# Substitutions in a minibinder against a Pseudonocardia uracil-DNA glycosylase

The target is uracil-DNA glycosylase from Pseudonocardia, possibly a single domain of it.

Target sequence: MTAAAERVELSALVCPGCGRPVAGEPPTGWPDRAGRPPAFSHRDGSVLCPDDRGRVPEPVEVLR

Starting binder: MEVTEEEFREGVLRVVREEGNRRVARLVERDPERFDRMLRKHYQDAMKIQDLMEDKESEERMEDLLEEILRIVVRLISRMD

Modelled complex:
Amino acid sequence: MTAAAERVELSALVCPGCGRPVAGEPPTGWPDRAGRPPAFSHRDGSVLCPDDRGRVPEPVEVLR
Amino acid sequence: MEVTEEEFREGVLRVVREEGNRRVARLVERDPERFDRMLRKHYQDAMKIQDLMEDKESEERMEDLLEEILRIVVRLISRMD
């Protein structure tokens, strides 16, 4: 089964740019002119830290 | 398009005056340091959004994007006390 990503707890997900935990909600204040919002944000509602290409990254799982 | 934090601040305050947002106006008067902390957070986020859109939009549309962001930021600051 390949549904593991759908079952990953939010507490295990962090921003790859800064390592802070993520919320399962779009960034607050995303303007309509910027198009479709990303699905995740930092818990304070800010946009996840852009990667080296200037794009909003997907959160990463912290595995232990 | 480069927007400094000071220019962003001036834009936010202009929108506060234009919309008559008393909550934000009162915050600026009573607790300017808290306002500036909230402003800086929103400024950093706004710059991320502009960078994401820079290659996709003309300068005219980037100005419209900035205007939309400023109005949203005033509403967000208003909701946070």
């Amino acid at each position: 089964m390949t549904a593991a990503a759908e079952r990953v707890e939010l507490s295990a997900l962090v921003c790859p740019g800064c390592g802070r935990p993520v919320a399962g909600e779009p960034p607050t204040g995303w303007p309509d002119r910027a198009g479709r919002p990303p699905a995740f944000s930092h818990r304070d509602g800010s946009v996840l830290c852009p990667d080296d290409r200037g794009r909003v990254p997907e959160p990463v799982e912290v595995l232990r | 398009m480069e927007v400094t934090e000071e220019e962003f601040r001036e834009g936010v305050l202009r929108v506060v005056r234009e919309e008559g947002n008393r909550r934000v106006a009162r915050l600026v008067e009573r607790d300017p340091e808290r306002f500036d902390r909230m402003l800086r957070k929103h400024y950093q986020d706004a710059m991320k959004i502009q960078d994401l859109m820079e290659d996709k939009e003309s300068e005219e549309r980037m100005e419209d994007l900035l205007e939309e962001i400023l109005r949203i930021v005033v509403r967000l600051i208003s909701r946070m006390d």

Every structure and binding effect described here is predicted; none has been measured.

## Helices 3 and 4 against the target's loops

The first candidate carries E68Q, and with it the binder is predicted to grip the target far worse than the starting design, our incumbent. Glu68, on binder helix 4, lies against the target's Pro31, Asp32 and Arg33, hydrogen-bonds to the backbone of Asp32 and Arg33, and forms a salt bridge with Arg33. Glutamine keeps the shape but drops the charge, and the complex can no longer be modelled with confidence. The carboxylate is presumably worth much more than any repulsion it suffers from nearby Asp32.

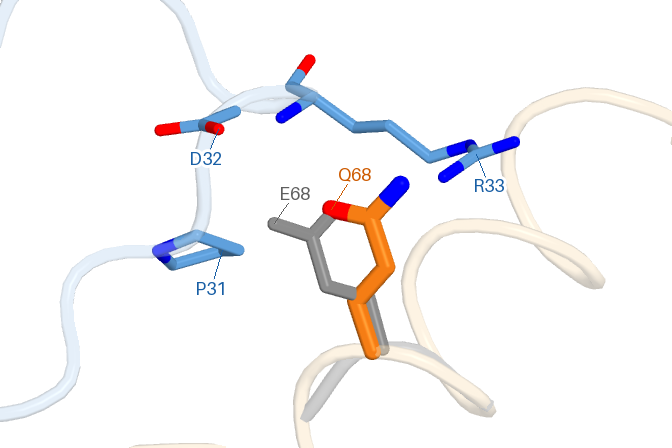
E68Q laid onto the incumbent's pose, with the old side chain gray, the new one orange, and target residues Pro31, Asp32 and Arg33 blue. The close-ups each come from a single predicted structure, whose polar contacts are dashed; only those that persist from model to model count as bonds in the text.

If D45S, E57S and D64A were made together, binding would probably be severely compromised. Asp45, on binder helix 3, rests against the target's Ser46 and Val47 and hydrogen-bonds to the Val47 backbone. The binder's Asp64, on helix 4, leans on target Arg33, which Glu57 only grazes from a binder loop. The candidate has no reliable pose. Serine may be too short to replace Asp45, but the blame cannot be divided among the three substitutions.

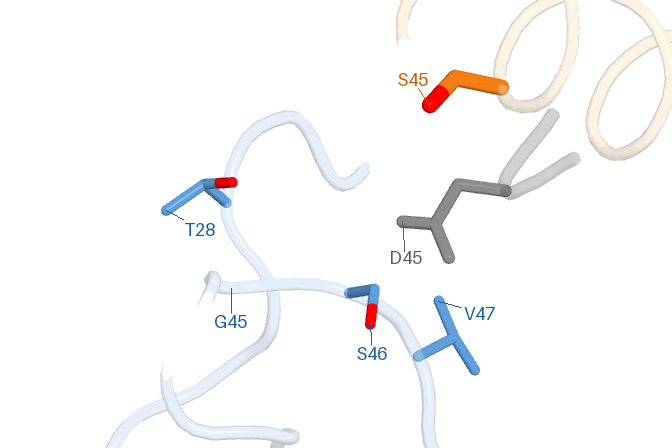
D45S laid onto the incumbent's pose, with target residues Thr28, Gly45, Ser46 and Val47.

Introducing D45N and K48R lowers the predicted affinity. The binder's Lys48 sits a turn along from Asp45, also hydrogen-bonds to the backbone of target Val47, and lies across Val47 and Pro50. Both substitutions look conservative, yet no dependable binding mode emerges. Backbone hydrogen bonds are demanding about geometry, and either the amide or the larger guanidinium could disturb them.

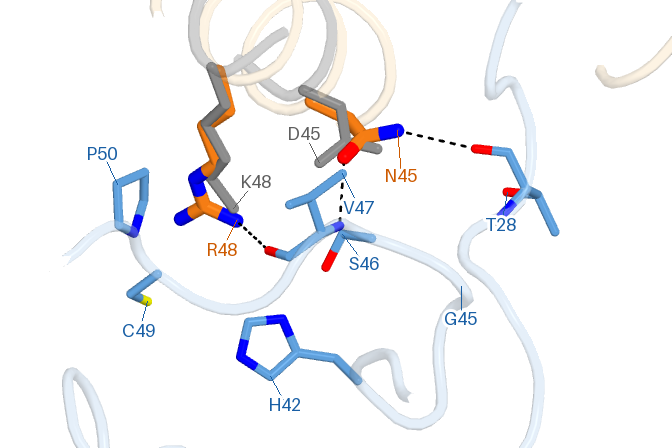
K48R and D45N, with target residues including Ser46, Val47 and Pro50.

After E68H, binding is expected to be sharply reduced. Histidine is shorter than glutamate, more rigid and mostly neutral, so it is unlikely to reproduce either the salt bridge to target Arg33 or the hold on the adjoining backbone. The candidate cannot be placed well enough to say what the ring does instead.

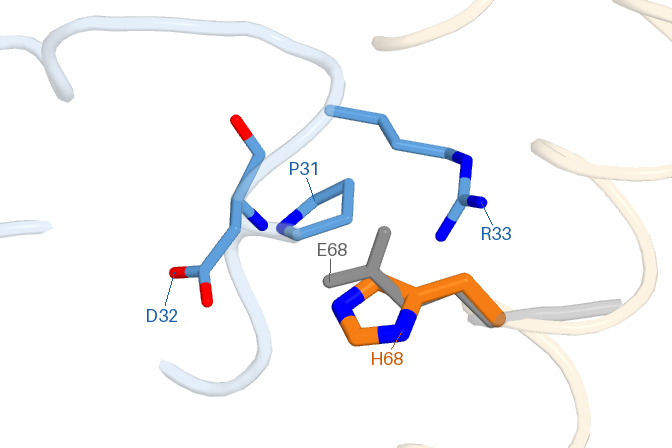
E68H superposed on the incumbent's pose, beside target residues Pro31, Asp32 and Arg33.

In the variant with D64E, L65Y and E68N, modelled recognition of the target is far poorer than in the incumbent. All three helix 4 positions originally touch target Arg33, and the binder's Leu65 and Glu68 also cover target Pro31. The new contacts are unresolved. Losing the charge at 68 could be sufficient, given E68Q, though a tyrosine at 65 might crowd the loop as well.

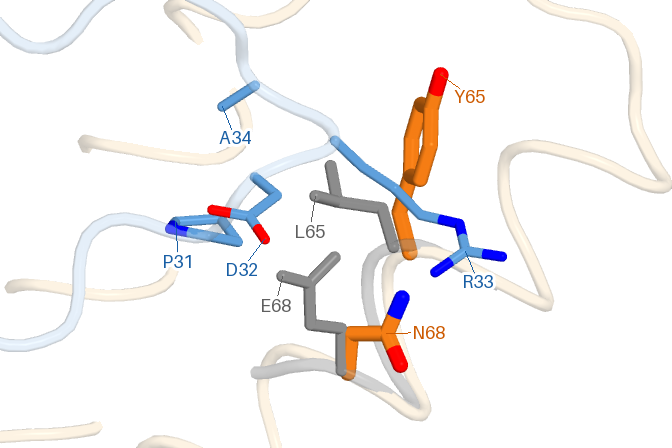
E68N and L65Y laid onto the incumbent's pose, with target residues Pro31 to Ala34.

With D45R alone, the binder is predicted to hold the target much more weakly. A short acid that fits against the target's Ser46 and Val47 becomes a long cation, and no convincing complex results. Arginine cannot take over a carboxylate's role as a hydrogen-bond acceptor, and it may also be too large for the space.

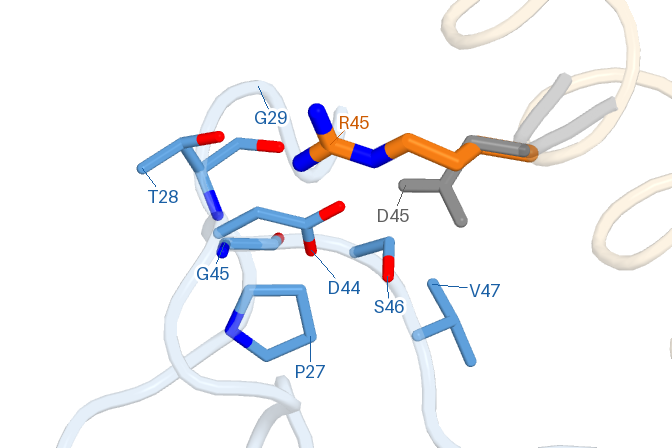
D45R laid onto the incumbent's pose, with target residues Pro27 to Gly29 and Asp44 to Val47.

If L27F and D45N were made, binding would probably be compromised. Position 27, on binder helix 2, has no lasting contact with the target as either residue. Asn45 keeps the hydrogen bond to the backbone of target Val47, adds one to that of Thr28 and still touches Ser46, but no longer packs against Val47. Meanwhile the binder's Lys41 loses its hydrogen bond and packing with target Asp44. The new bond apparently does not repay these losses, although an indirect effect of L27F cannot be excluded.

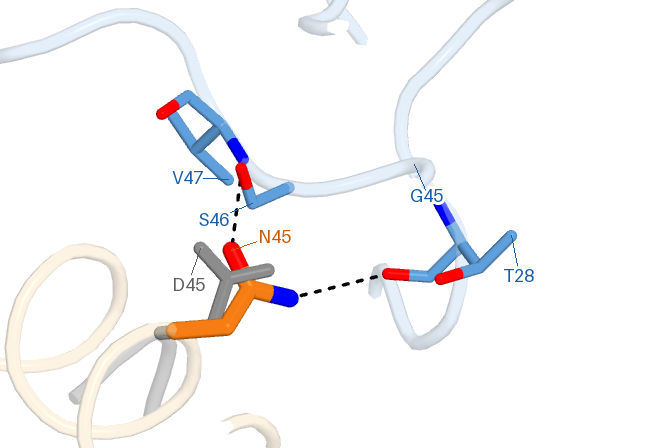
D45N, with target residues Thr28, Gly45, Ser46 and Val47.

## The end of helix 3 and the target loop around Gly54

Introducing L52W greatly lowers the computed affinity. The binder's Leu52 nestles against the target's Trp30, Arg55 and Val56. A larger hydrophobe might seem a natural partner for these, but the tryptophan candidate finds no well-defined pose, which suggests that the indole does not fit. The starting design is still the incumbent.

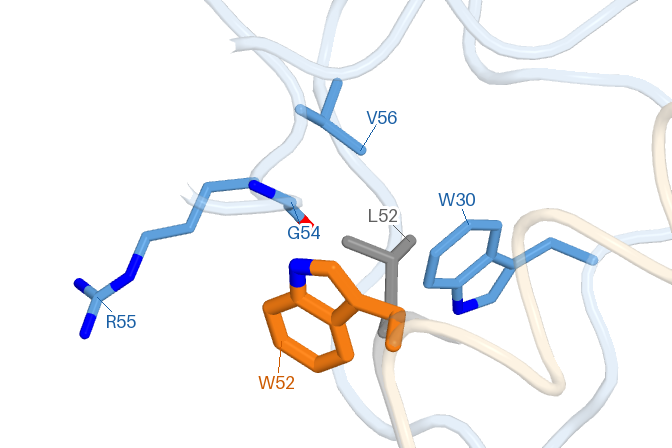
L52W laid onto the incumbent's pose, with target residues Trp30, Gly54, Arg55 and Val56.

After D51R, binding is predicted to improve. The binder's Asp51 makes no persistent contact, whereas arginine reaches across to hydrogen-bond with the backbone of the target's own Asp51 and Asp52 and to lie against its Gly54. The extra reach probably matters, and exchanging a negative charge for a positive one should suit this acidic stretch, though no salt bridge is seen. Some packing is lost, between binder Ile49 and target Val47 and between binder Leu52 and target Val56. This candidate becomes the incumbent.

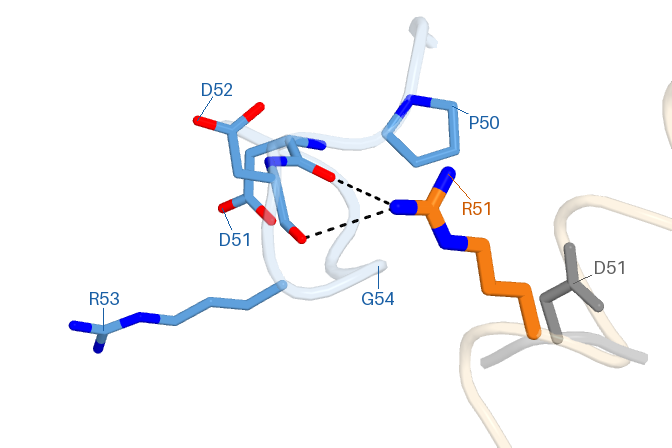
D51R, with target residues Pro50, Asp51, Asp52, Arg53 and Gly54.

In the variant that adds Q50M, L52Q and R61E, predicted recognition is improved over the incumbent. The binder's Leu52, by now packing only against target Trp30, gives way to a glutamine that touches target Val56 and hydrogen-bonds to its backbone. Binder positions 50 and 61 have no regular contact before or after. Elsewhere, binder Ile49 regains target Val47, and binder Asp64 forms a salt bridge with target Arg33. Any of the three substitutions could contribute, and all are carried forward with Arg51.

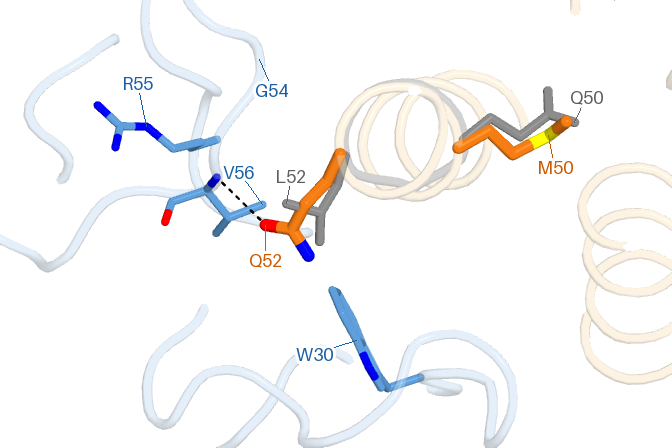
L52Q and Q50M, with target residues Trp30, Gly54, Arg55 and Val56.

## Around the target's Pro31 and Arg33

With H42K, E68Q and D81I, the modelled grip is far worse than the new incumbent's. Neither His42 on binder helix 3 nor Asp81 at the binder's C-terminus engages the target consistently, while Glu68 still holds the target's Pro31 to Arg33. The candidate's placement is uncertain. E68Q is the likely cause, since it is so damaging by itself in the starting design.

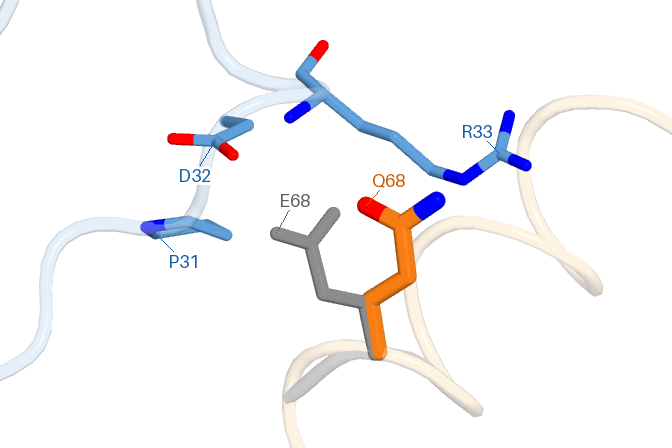
E68Q from the triple variant, laid onto the incumbent's pose with target residues Pro31, Asp32 and Arg33.

If I49W and L65A were made, binding would probably be badly compromised. The binder's Ile49 contacts the target's Trp30, Pro31 and Val47, and Leu65 meets Pro31 and Arg33 from the neighbouring binder helix. One substitution adds bulk to this hydrophobic patch while the other takes it away, and no trustworthy pose remains. A clash at 49, a cavity at 65 or both could be responsible.

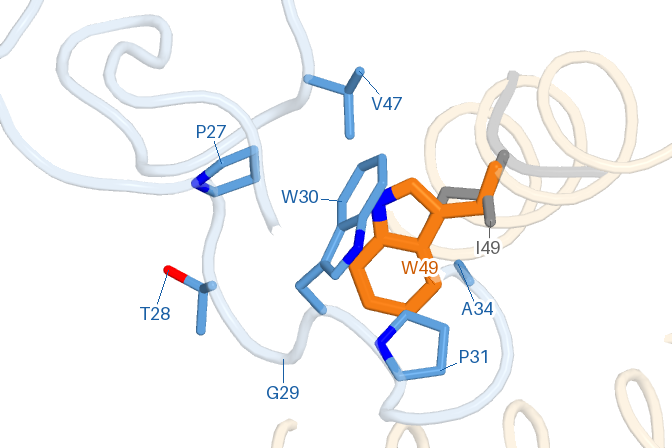
I49W laid onto the incumbent's pose, with target residues including Trp30, Pro31 and Val47.

Introducing R51L and E68Y lowers the expected affinity steeply, leaving the binding mode undefined. A leucine side chain cannot make Arg51's hydrogen bond to the backbone of target Asp52, and tyrosine cannot make Glu68's salt bridge with target Arg33. The binder presumably loses polar anchors on separate target loops at once.

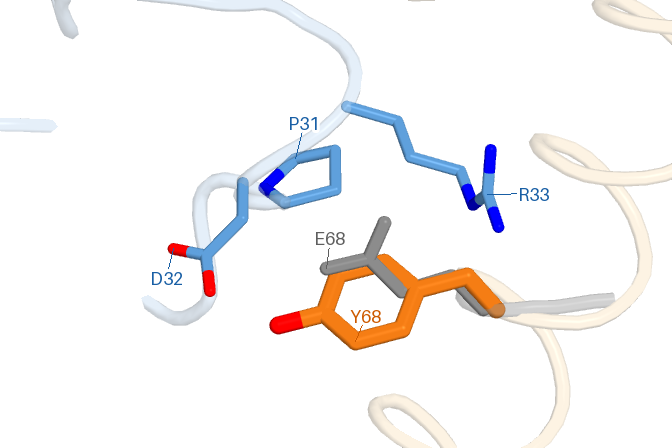
E68Y superposed on the incumbent's pose, with target residues Pro31, Asp32 and Arg33.

After E57L, predicted binding is essentially unchanged. In the incumbent, Glu57 sits in the loop between binder helices 3 and 4 without a stable target contact, and leucine there merely brushes target Arg33. The position seems too peripheral for the exchange to matter much, and the incumbent keeps its glutamate.

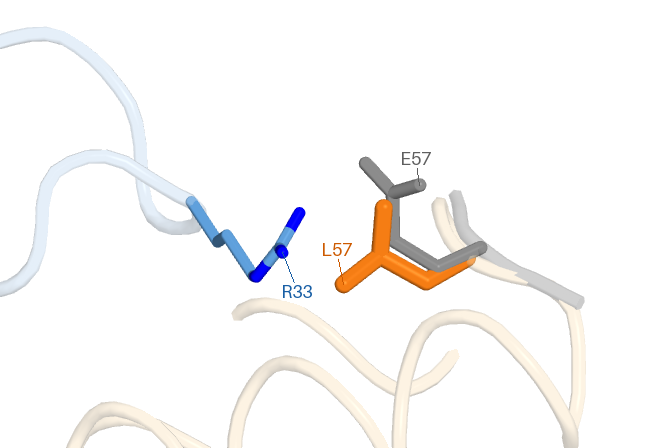
E57L, with target residue Arg33.

## Across the face of both helices

In the variant with K41N, K48H and I69S, recognition is computed to be far poorer than in the incumbent. The binder's Lys41 and Lys48 hydrogen-bond to the backbone of the target's Asp44 and Val47 respectively, and binder Ile69 rests on target Pro31. With no secure model of the new complex, one can only infer that the replacements for the lysines fall short, that serine leaves the proline poorly covered, or both.

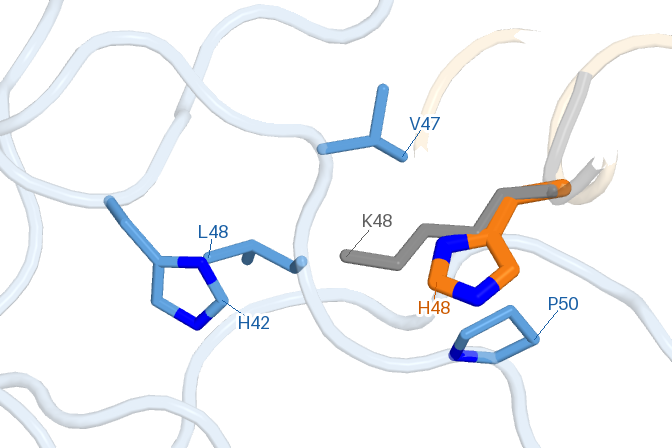
K48H, with target residues His42, Val47, Leu48 and Pro50.

With E68Q alone, now on the incumbent that carries Arg51 and Gln52, the binder is again predicted to grip far worse and has no settled pose. Evidently neither the contacts of those residues nor the salt bridge from binder Asp64 to target Arg33 can stand in for the carboxylate at 68. This also shows that H42K and D81I are not needed to explain the earlier triple variant.

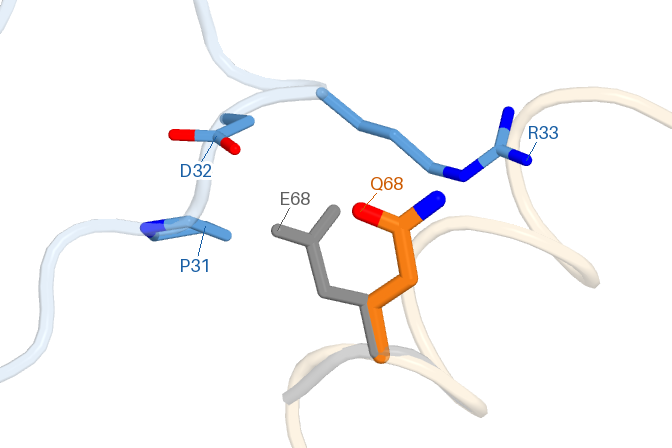
E68Q laid onto the current incumbent's pose, with target residues Pro31, Asp32 and Arg33.

If R51K and L65F were made, binding would probably be greatly weakened. Each keeps its chemical class, yet the candidate cannot be positioned reliably. Lysine lacks the reach and the flat guanidinium that arginine offers the target's Asp52 and Gly54, and phenylalanine may be too broad for leucine's place against the target's Pro31 and Arg33. Neither is tested alone, so the cause stays open.

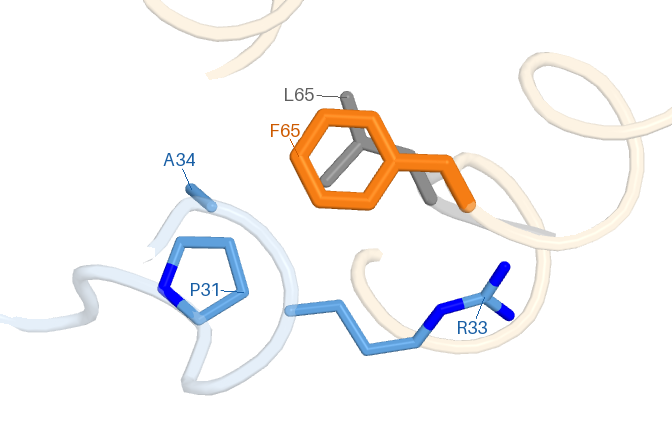
L65F, with target residues Pro31, Arg33 and Ala34.

Introducing D45Y, K48M and R51M lowers the predicted affinity by a large margin. These helix 3 residues all hydrogen-bond to the target backbone in the incumbent, Asp45 and Lys48 at target Val47 and Arg51 at target Asp52. Methionine is long but donates no side-chain hydrogen bond, and tyrosine is much bulkier than aspartate. No clear pose survives, plausibly because this polar ridge has been dismantled.

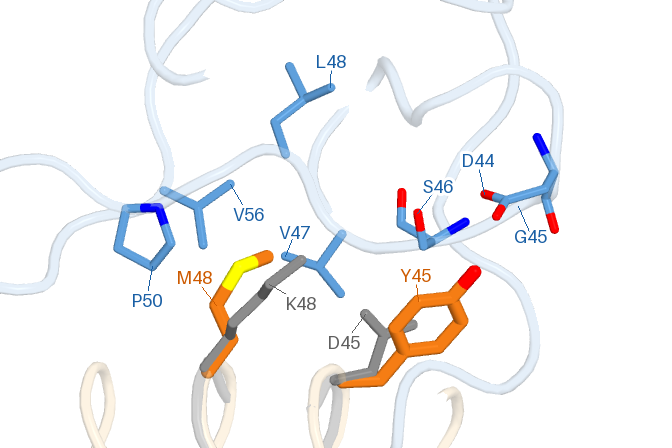
D45Y and K48M laid onto the incumbent's pose, with target residues including Ser46, Val47 and Pro50.

After Q52A and D81T, binding is expected to improve, and both substitutions are kept. The binder gives up Gln52's hydrogen bond to target Val56, and alanine only skims the target's Gly54 and Val56. Binder position 81 has no sustained contact as either residue, so the contacts do not explain the gain. Alanine's preference for helices may help, but its effect cannot be separated from that of D81T.

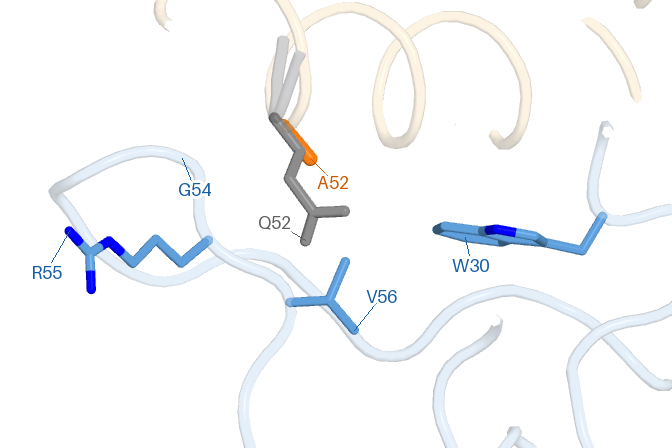
Q52A, with target residues Trp30, Gly54, Arg55 and Val56.

## The whole interface

This last candidate is the best of the series and is predicted to bind far better than the start, from which it differs by Q50M, D51R, L52A, R61E and D81T.

Final binder: MEVTEEEFREGVLRVVREEGNRRVARLVERDPERFDRMLRKHYQDAMKIMRAMEDKESEEEMEDLLEEILRIVVRLISRMT

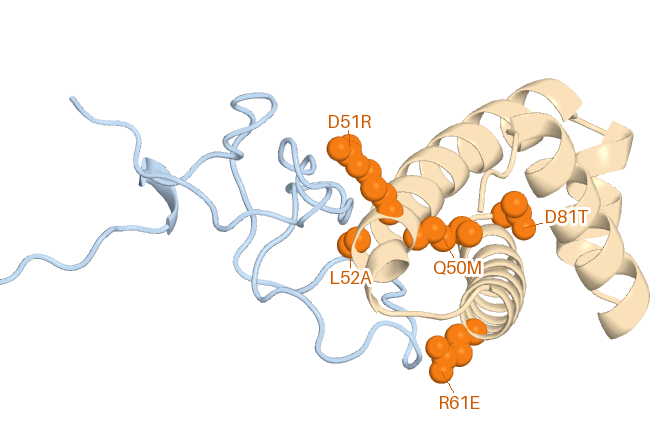
The final complex, with the target pale blue, the binder pale orange and the side chains that differ from the start as orange spheres.

The target presents loops, and the predictions favor a binder that hydrogen-bonds to their backbone while surrounding target Pro31 with medium-sized aliphatic side chains. The binder's Ile49, Leu65, Ile69 and Ile72 supply that cover, flanked by Met53 on target Ala34 and Leu76 on target Thr28. Candidates with aromatics at 49 or 65, or small residues at 65 or 69, all fare poorly, though always alongside other substitutions.

The clearest preference is for glutamate at binder position 68, which engages both the target backbone and the charge of Arg33, with binder Asp64 in support. On helix 3, the predictions favor aspartate at 45 and lysine at 48 for the backbone of target Val47, and arginine at 51 to reach target Asp52 and Gly54, while binder Lys41 stays against target Asp44. Position 52 needs little contact and accepts alanine or glutamine, and position 57 tolerates leucine. Above all, the predictions argue against removing the carboxylate at 68 or 45, or placing a residue as bulky as tryptophan at 52.